Mutating a nanobody against an HNH nuclease domain protein

The target is an HNH nuclease domain-containing protein from the PVC group.

Target sequence: MTADERRQVRARADERCEYCHMPQQDEAWSRFYVEHIVPRKHRGGDDLGNLCLCCQHCNLHKGANLSGLDPSTGQLTRLFHPREDIWEDHFSILGLEILGCTAIGRTTVEVLDMNSERRVSFRQTLREADEEQGF

Starting nanobody, numbered sequentially along the chain: QVQLQESGGGLVQPGGSLRLSCAASGDVSRIWTMGWYRQSPGKQRELVATITSKGVPWHVYSVKGRFTISRENAKNAWYLQMNSLKPEDTGVYYCHARHGLYSASWGQGTQVTVSS

Folding the sequences together gives this model.
Amino acid sequence: MTADERRQVRARADERCEYCHMPQQDEAWSRFYVEHIVPRKHRGGDDLGNLCLCCQHCNLHKGANLSGLDPSTGQLTRLFHPREDIWEDHFSILGLEILGCTAIGRTTVEVLDMNSERRVSFRQTLREADEEQGF
Amino acid sequence: QVQLQESGGGLVQPGGSLRLSCAASGDVSRIWTMGWYRQSPGKQRELVATITSKGVPWHVYSVKGRFTISRENAKNAWYLQMNSLKPEDTGVYYCHARHGLYSASWGQGTQVTVSS
């Protein structure tokens, strides 16, 4: 990946994690990564359609995984693809939690640990700041 | 809340052009990504193009070079210029906006039909 390709990925993502939508500016202590959606280990290419912006939390938990077990059914299920899937088809918000609405959504929430206590607390802080701005 | 209204769909011959428009109203200052999606008969809705509030576009490979997303900040509107249309571009086109922390809004859709 060139530096220009990394800049393009960050810009098209509006500096937000493409899995959990966390803004980079609100997590300034932890630089977000430009990462392969399908890792090279699994024959993923370097095209911009296989790259995404990912926060440290989601990146760490995803690792090289392409799938996990759906917590509702126990079945092996692929993860959400930020450049091919529609986020709103697979996830919804209940309070401060990101809920999976499909097998893909549930599996992704589980594998990426999107609702850890730390992440939920951080979303509360962001919502409170947002409400003070006239939300 | 953000409300979206599409216009500009229609029937066109292969090789022709259309321009779709989406107007946003309501809490529009909170929009951070705008986009166009489409649904072909018998298929799932798919991404066509996005543009950020800072004007950064992205087009999927199948439309790159033929379609151009753009925006007009003063009108809270974004557009999809569709050139060199093919029959496989036929479908219902939806405008979409992400706003606030986790909210999103959809238009009701506009039909684009490309037939000889």

The structures and binding effects described here may be plausible, but all are computed and none is measured.

The first step changes the binder's arginine 30 to asparagine in CDR1 and leucine 101 to phenylalanine in CDR3, and predicted binding is weaker. Arg30 forms a salt bridge with the target's Asp130, which the short, neutral asparagine cannot keep. Phe101 stays against target Arg123 and Leu126 but trades Arg127 and Asp130 for Met22 and Pro23. Losing both links to Asp130 probably outweighs the contacts that the binder's Tyr102 gains. The starting design remains the incumbent.

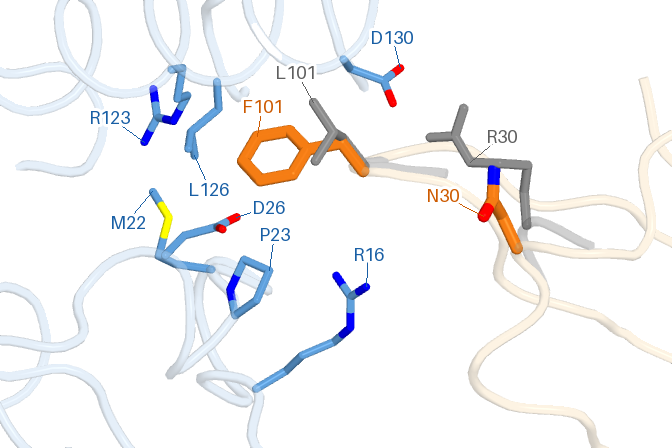
Arginine 30 to asparagine and leucine 101 to phenylalanine, with old side chains gray, new ones orange, and target residues including Met22, Arg123 and Asp130 blue. Throughout, dashed lines are the polar contacts of just the one model drawn; a bond that most other predictions lack is treated as absent in the text.

Arginine 30 to phenylalanine, paired with lysine 54 to asparagine in CDR2, is expected to hurt badly. Phe30 finds no stable partner, and Asn54 only grazes the target's Asp14, with which the lysine forms a salt bridge. Removing two charge pairs at once is the likely cost.

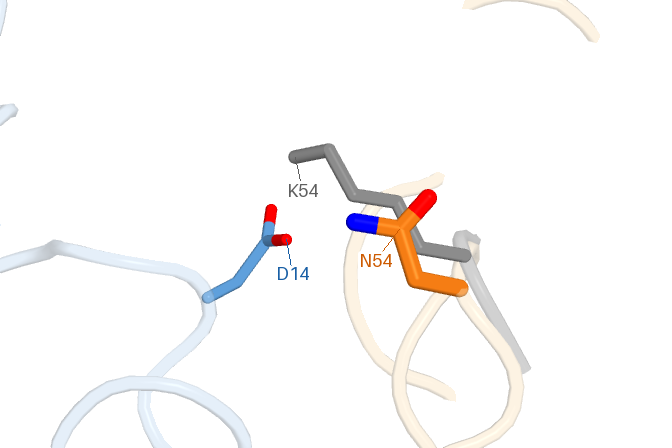
Lysine 54 to asparagine beside the target's Asp14.

With threonine 33 to lysine in CDR1 and serine 103 to glycine in CDR3, predicted binding is essentially unchanged. Lys33 gains a salt bridge to target Glu18 but sits near the positive Arg83, so attraction and repulsion may cancel. Binder position 103 has no lasting contact either way, and neither mutation is kept.

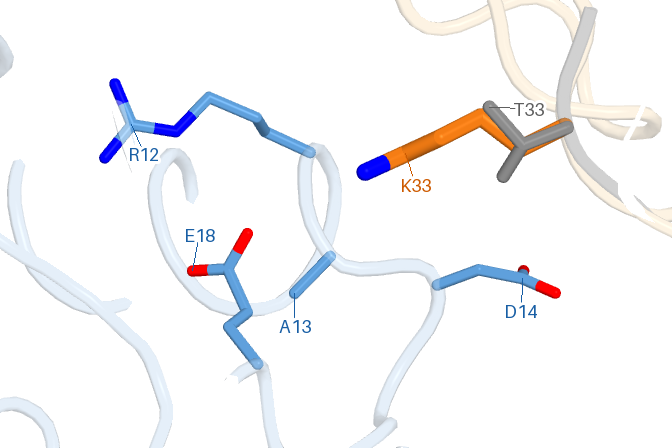
Threonine 33 to lysine, with target Arg12, Asp14 and Glu18.

Next come histidine 99 to tyrosine and leucine 101 to phenylalanine, both in CDR3, and predicted binding is stronger. Neither residue at 99 holds onto the target. This time Phe101 lies along the target helix bearing Arg123, Leu126, Arg127 and Asp130, and its backbone hydrogen bonds to Asp130. A broad ring suits the leucine and the aliphatic stems of the arginines. The binder's Tyr102 also gains a hydrogen bond to the target's Cys20 backbone and packing against Trp87 and Ile98. The loop seems better seated, though neither mutation can take sole credit. This design becomes the incumbent.

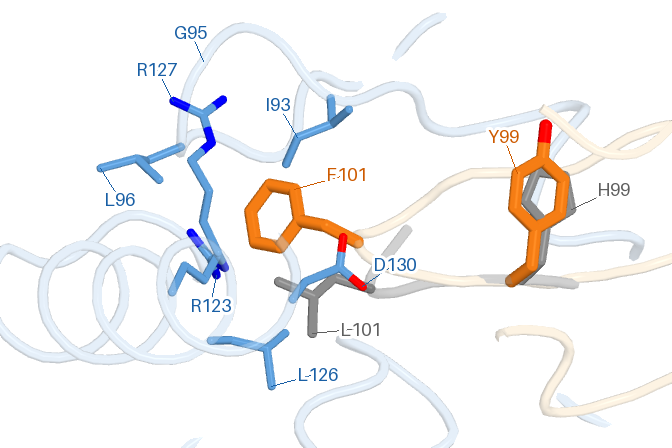
Histidine 99 to tyrosine and leucine 101 to phenylalanine, with target Ile93, Arg123, Leu126, Arg127 and Asp130.

Changing tryptophan 32 to threonine in CDR1 and tryptophan 58 to glutamate in CDR2 makes predicted binding much weaker. In the incumbent, Trp32 rests on target Arg16 and His21, and Trp58 on Arg12 and Leu48. The variant cannot be placed reliably, so the explanation is an inference: two large rings that cover arginines are gone, and a possible charge pair between glutamate and Arg12 does not compensate.

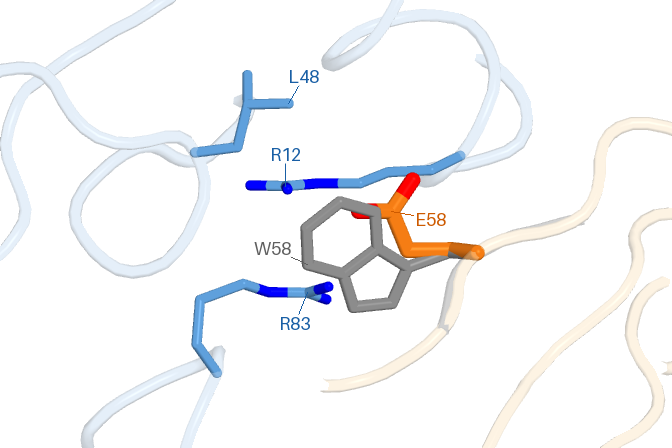
Tryptophan 58 to glutamate, laid onto the incumbent's pose near target Arg12, Leu48 and Arg83.

Arginine 98 to valine with phenylalanine 101 to tyrosine is expected to hurt severely. Valine cannot reproduce the salt bridge from CDR3's Arg98 to target Glu88 and probably falls short of His21, while tyrosine brings a hydroxyl to the packing against the helix. The new binding geometry is uncertain, and either change could be responsible.

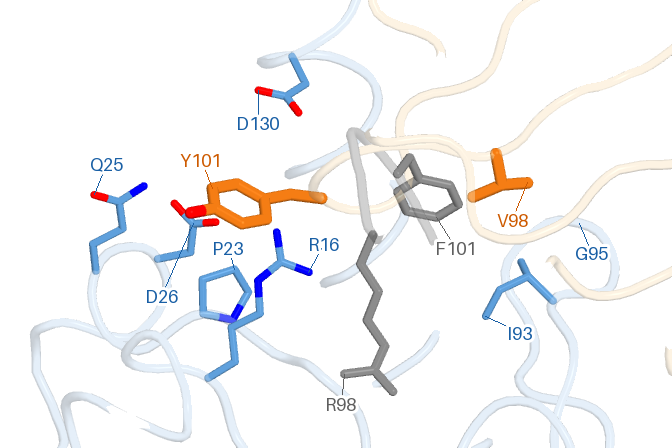
Arginine 98 to valine and phenylalanine 101 to tyrosine, with target residues including Arg16, Ile93 and Asp130.

The following step takes arginine 30 to threonine and valine 56 to alanine, and predicted binding is far weaker. No dependable complex emerges. Presumably the binder gives up its bridge to target Asp130 while also thinning CDR2's nonpolar contact with Ala11.

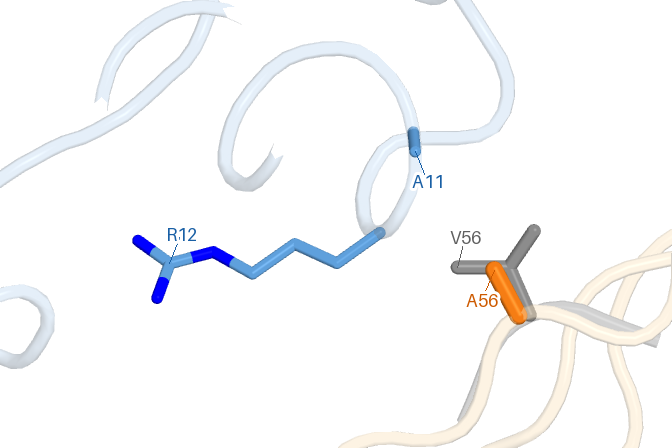
Valine 56 to alanine, overlaid on the incumbent's pose beside target Ala11 and Arg12.

Tryptophan 32 to tyrosine together with valine 56 to tyrosine is expected to help. Tyr32 keeps a ring against target Arg16, though it lets go of His21. Tyr56 covers both Ala11 and Arg12 on a target helix, where the incumbent's valine reaches only Ala11. That broader cover may explain the gain, but the two mutations are not tested separately. Both are carried forward in the new incumbent.

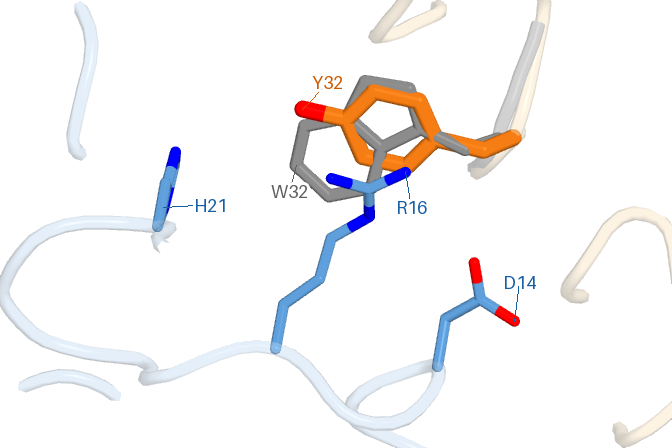
Tryptophan 32 to tyrosine, with target Asp14, Arg16 and His21.

Predicted binding is weaker after lysine 54 to glutamate and alanine 104 to serine. Ser104 in CDR3 sits against target Glu88 as alanine does, although the binder's His96 loses its hydrogen bond to that glutamate. The more obvious suspect is the charge reversal at 54, which removes the bridge to target Asp14 and offers it another acid. The incumbent stands.

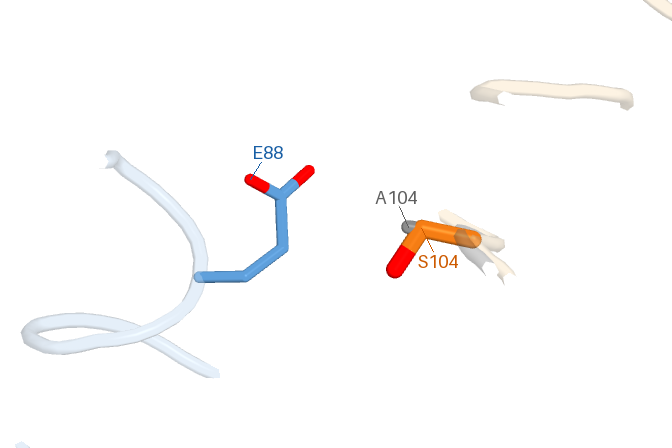
Alanine 104 to serine beside the target's Glu88.

Mutating tyrosine 56 to aspartate and arginine 98 to glycine leaves predicted binding much weaker. The variant's placement is unresolved, but aspartate is an unlikely substitute for a ring lying over target Ala11 and Arg12. Glycine removes the side chain that pairs with target Glu88 and may also loosen CDR3.

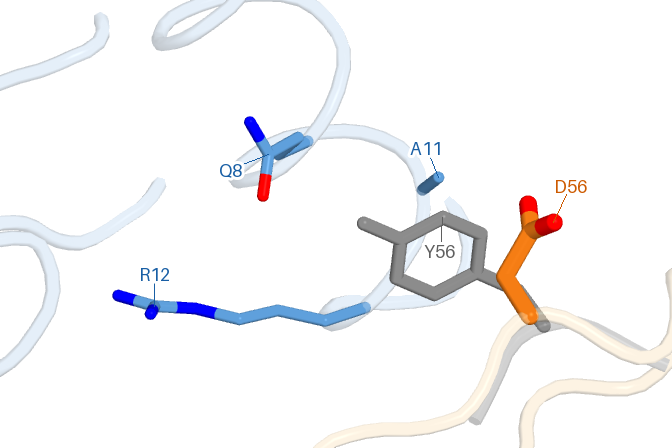
Tyrosine 56 to aspartate, set onto the incumbent's pose with target Gln8, Ala11 and Arg12.

Histidine 96 to glycine and phenylalanine 101 to asparagine, both in CDR3, are expected to hurt greatly. In the incumbent, His96 hydrogen bonds to target Glu88, and Phe101 now touches Ile93 as well as the helix. There is no trustworthy structure to inspect, but glycine cannot make that side-chain bond, and asparagine offers little nonpolar surface.

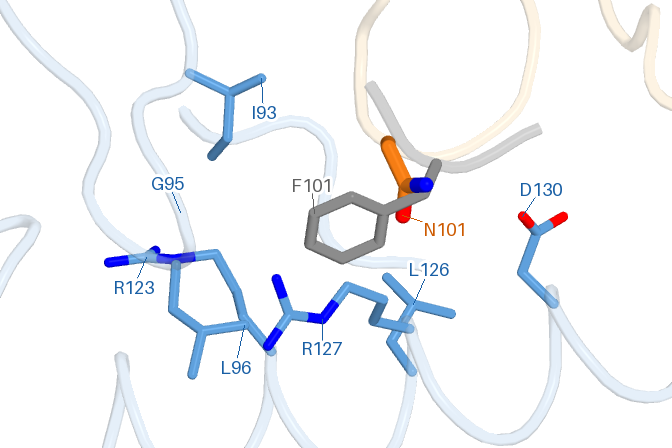
Phenylalanine 101 to asparagine, laid onto the incumbent's pose among target Ile93, Arg123, Leu126 and Asp130.

When the step is tyrosine 56 to asparagine plus phenylalanine 101 to glycine, predicted binding is again far weaker. This strips an aromatic ring from each of two target helices, which may be why the binder finds no well-defined position.

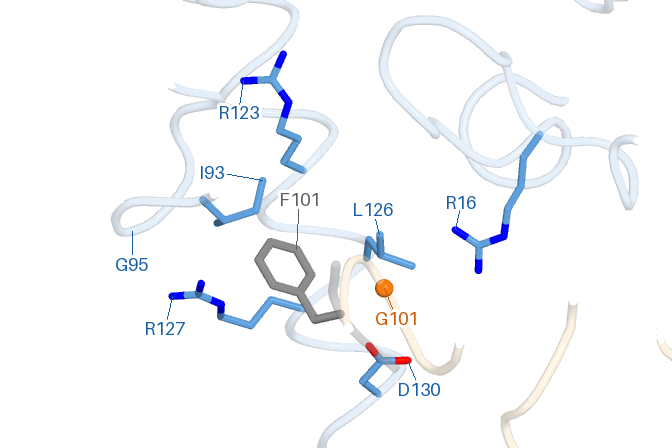
Phenylalanine 101 to glycine, with target residues including Ile93, Arg123, Leu126 and Arg127.

Tyrosine 32 to arginine and tyrosine 56 to arginine are likewise expected to hurt a great deal. The tyrosines lie against target Arg16 and Arg12 respectively, so each mutation would bring a positive charge up to another. Repulsion is a reasonable reading, although the modelled complex is too uncertain to show it.

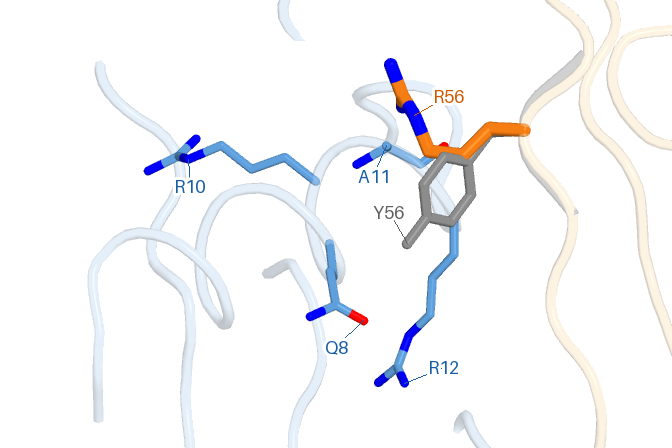
Tyrosine 56 to arginine, overlaid on the incumbent's pose near target Gln8, Arg10, Ala11 and Arg12.

Tryptophan 58 to glutamate, now with tyrosine 102 to glutamate, gives much weaker predicted binding. The incumbent's Tyr102 nestles among target Cys20, His21, Trp87, Ile93, Ile98 and Arg123. A carboxylate would probably be costly to bury in this largely nonpolar pocket, and the Trp58 ring is lost too. The variant has no reliable fit from which to apportion the damage.

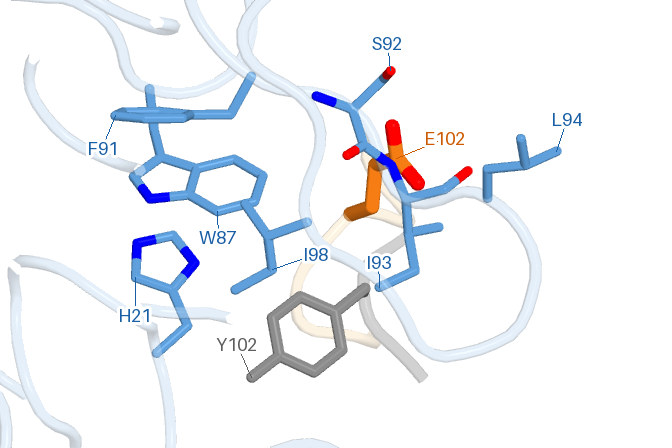
Tyrosine 102 to glutamate, placed on the incumbent's pose among target His21, Trp87, Ile93 and Ile98.

The pairing of arginine 30 to leucine with tyrosine 102 to aspartate is expected to hurt heavily. Its contacts cannot be read with confidence, but leucine has no charge to offer target Asp130, and aspartate seems too short and too polar for the tyrosine's pocket.

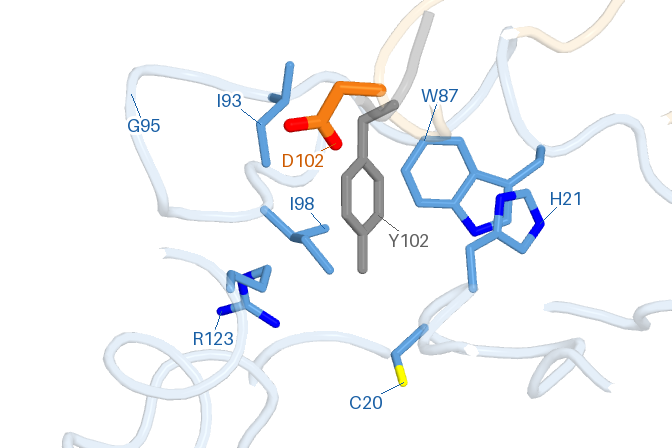
Tyrosine 102 to aspartate, laid onto the incumbent's pose with target Cys20, His21, Trp87 and Ile98.

With tyrosine 32 to histidine and tyrosine 102 to glutamate, predicted binding is far weaker. Histidine offers target Arg16 a smaller ring, and the binder's position is again unsettled. All three variants with an acid at 102 fare poorly, which points to that pocket, although each carries a second mutation.

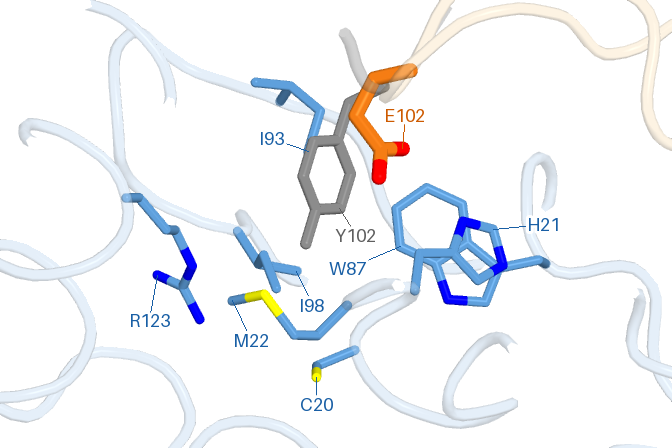
Tyrosine 102 to glutamate, with target residues including Cys20, Trp87, Ile93 and Arg123.

Lysine 54 to arginine with tyrosine 56 to valine makes predicted binding weaker. Arg54 keeps the charge but only brushes target Asp14 and Glu15, without the lysine's salt bridge. Val56 here touches both Ala11 and Arg12 on the target, so reaching Arg12 cannot by itself explain any advantage of tyrosine. The lost bridge, the smaller side chain at 56, or both may be at fault.

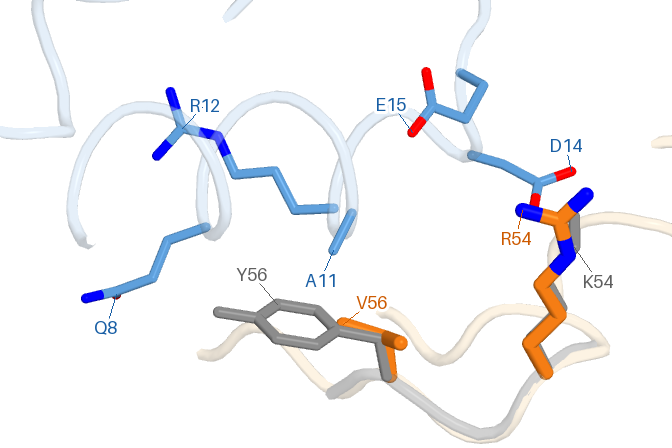
Lysine 54 to arginine and tyrosine 56 to valine, with target Ala11, Arg12, Asp14 and Glu15.

The best design is therefore the incumbent from the eighth step, carrying tryptophan 32 to tyrosine, valine 56 to tyrosine, histidine 99 to tyrosine and leucine 101 to phenylalanine. Its predicted binding is much stronger than the starting design's, and its interface is modelled with confidence.

Final sequence: QVQLQESGGGLVQPGGSLRLSCAASGDVSRIYTMGWYRQSPGKQRELVATITSKGYPWHVYSVKGRFTISRENAKNAWYLQMNSLKPEDTGVYYCHARYGFYSASWGQGTQVTVSS

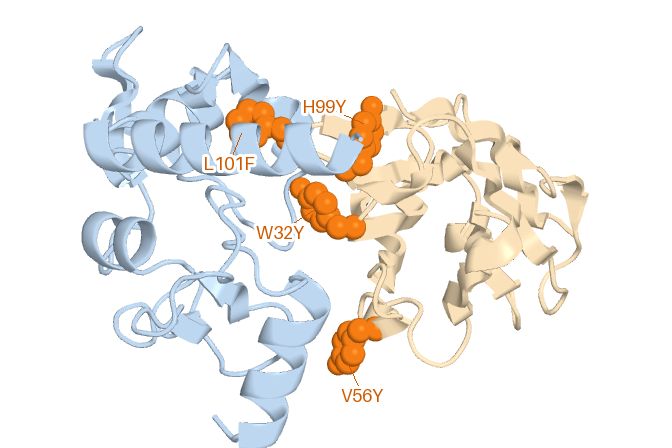
The whole final complex, with the target pale blue, the binder pale orange and the side chains that differ from the start as orange spheres.

Against this target, the predictions favor aromatic packing supported by well-placed charge pairs. The binder's Phe101 lies along the target helix from Arg123 to Asp130, and its Tyr102 fills the pocket by Trp87, Ile93 and Ile98. Binder Tyr32, Tyr56 and Trp58 supply rings for the target's Arg16, Ala11 and Arg12. The target's Asp130, Asp14 and Glu88 are best met by Arg30, Lys54 and Arg98 respectively, with binder His96 also bonding to Glu88, while framework Tyr37, Arg45 and Trp106, never varied, cover target Ile86. Because the mutations come in pairs, these preferences remain inferences. The predictions argue against removing those basic side chains or assuming arginine can replace lysine at 54, and against acids at 54, 56, 58 or 102, arginines at 32 and 56, and small or polar residues at 101.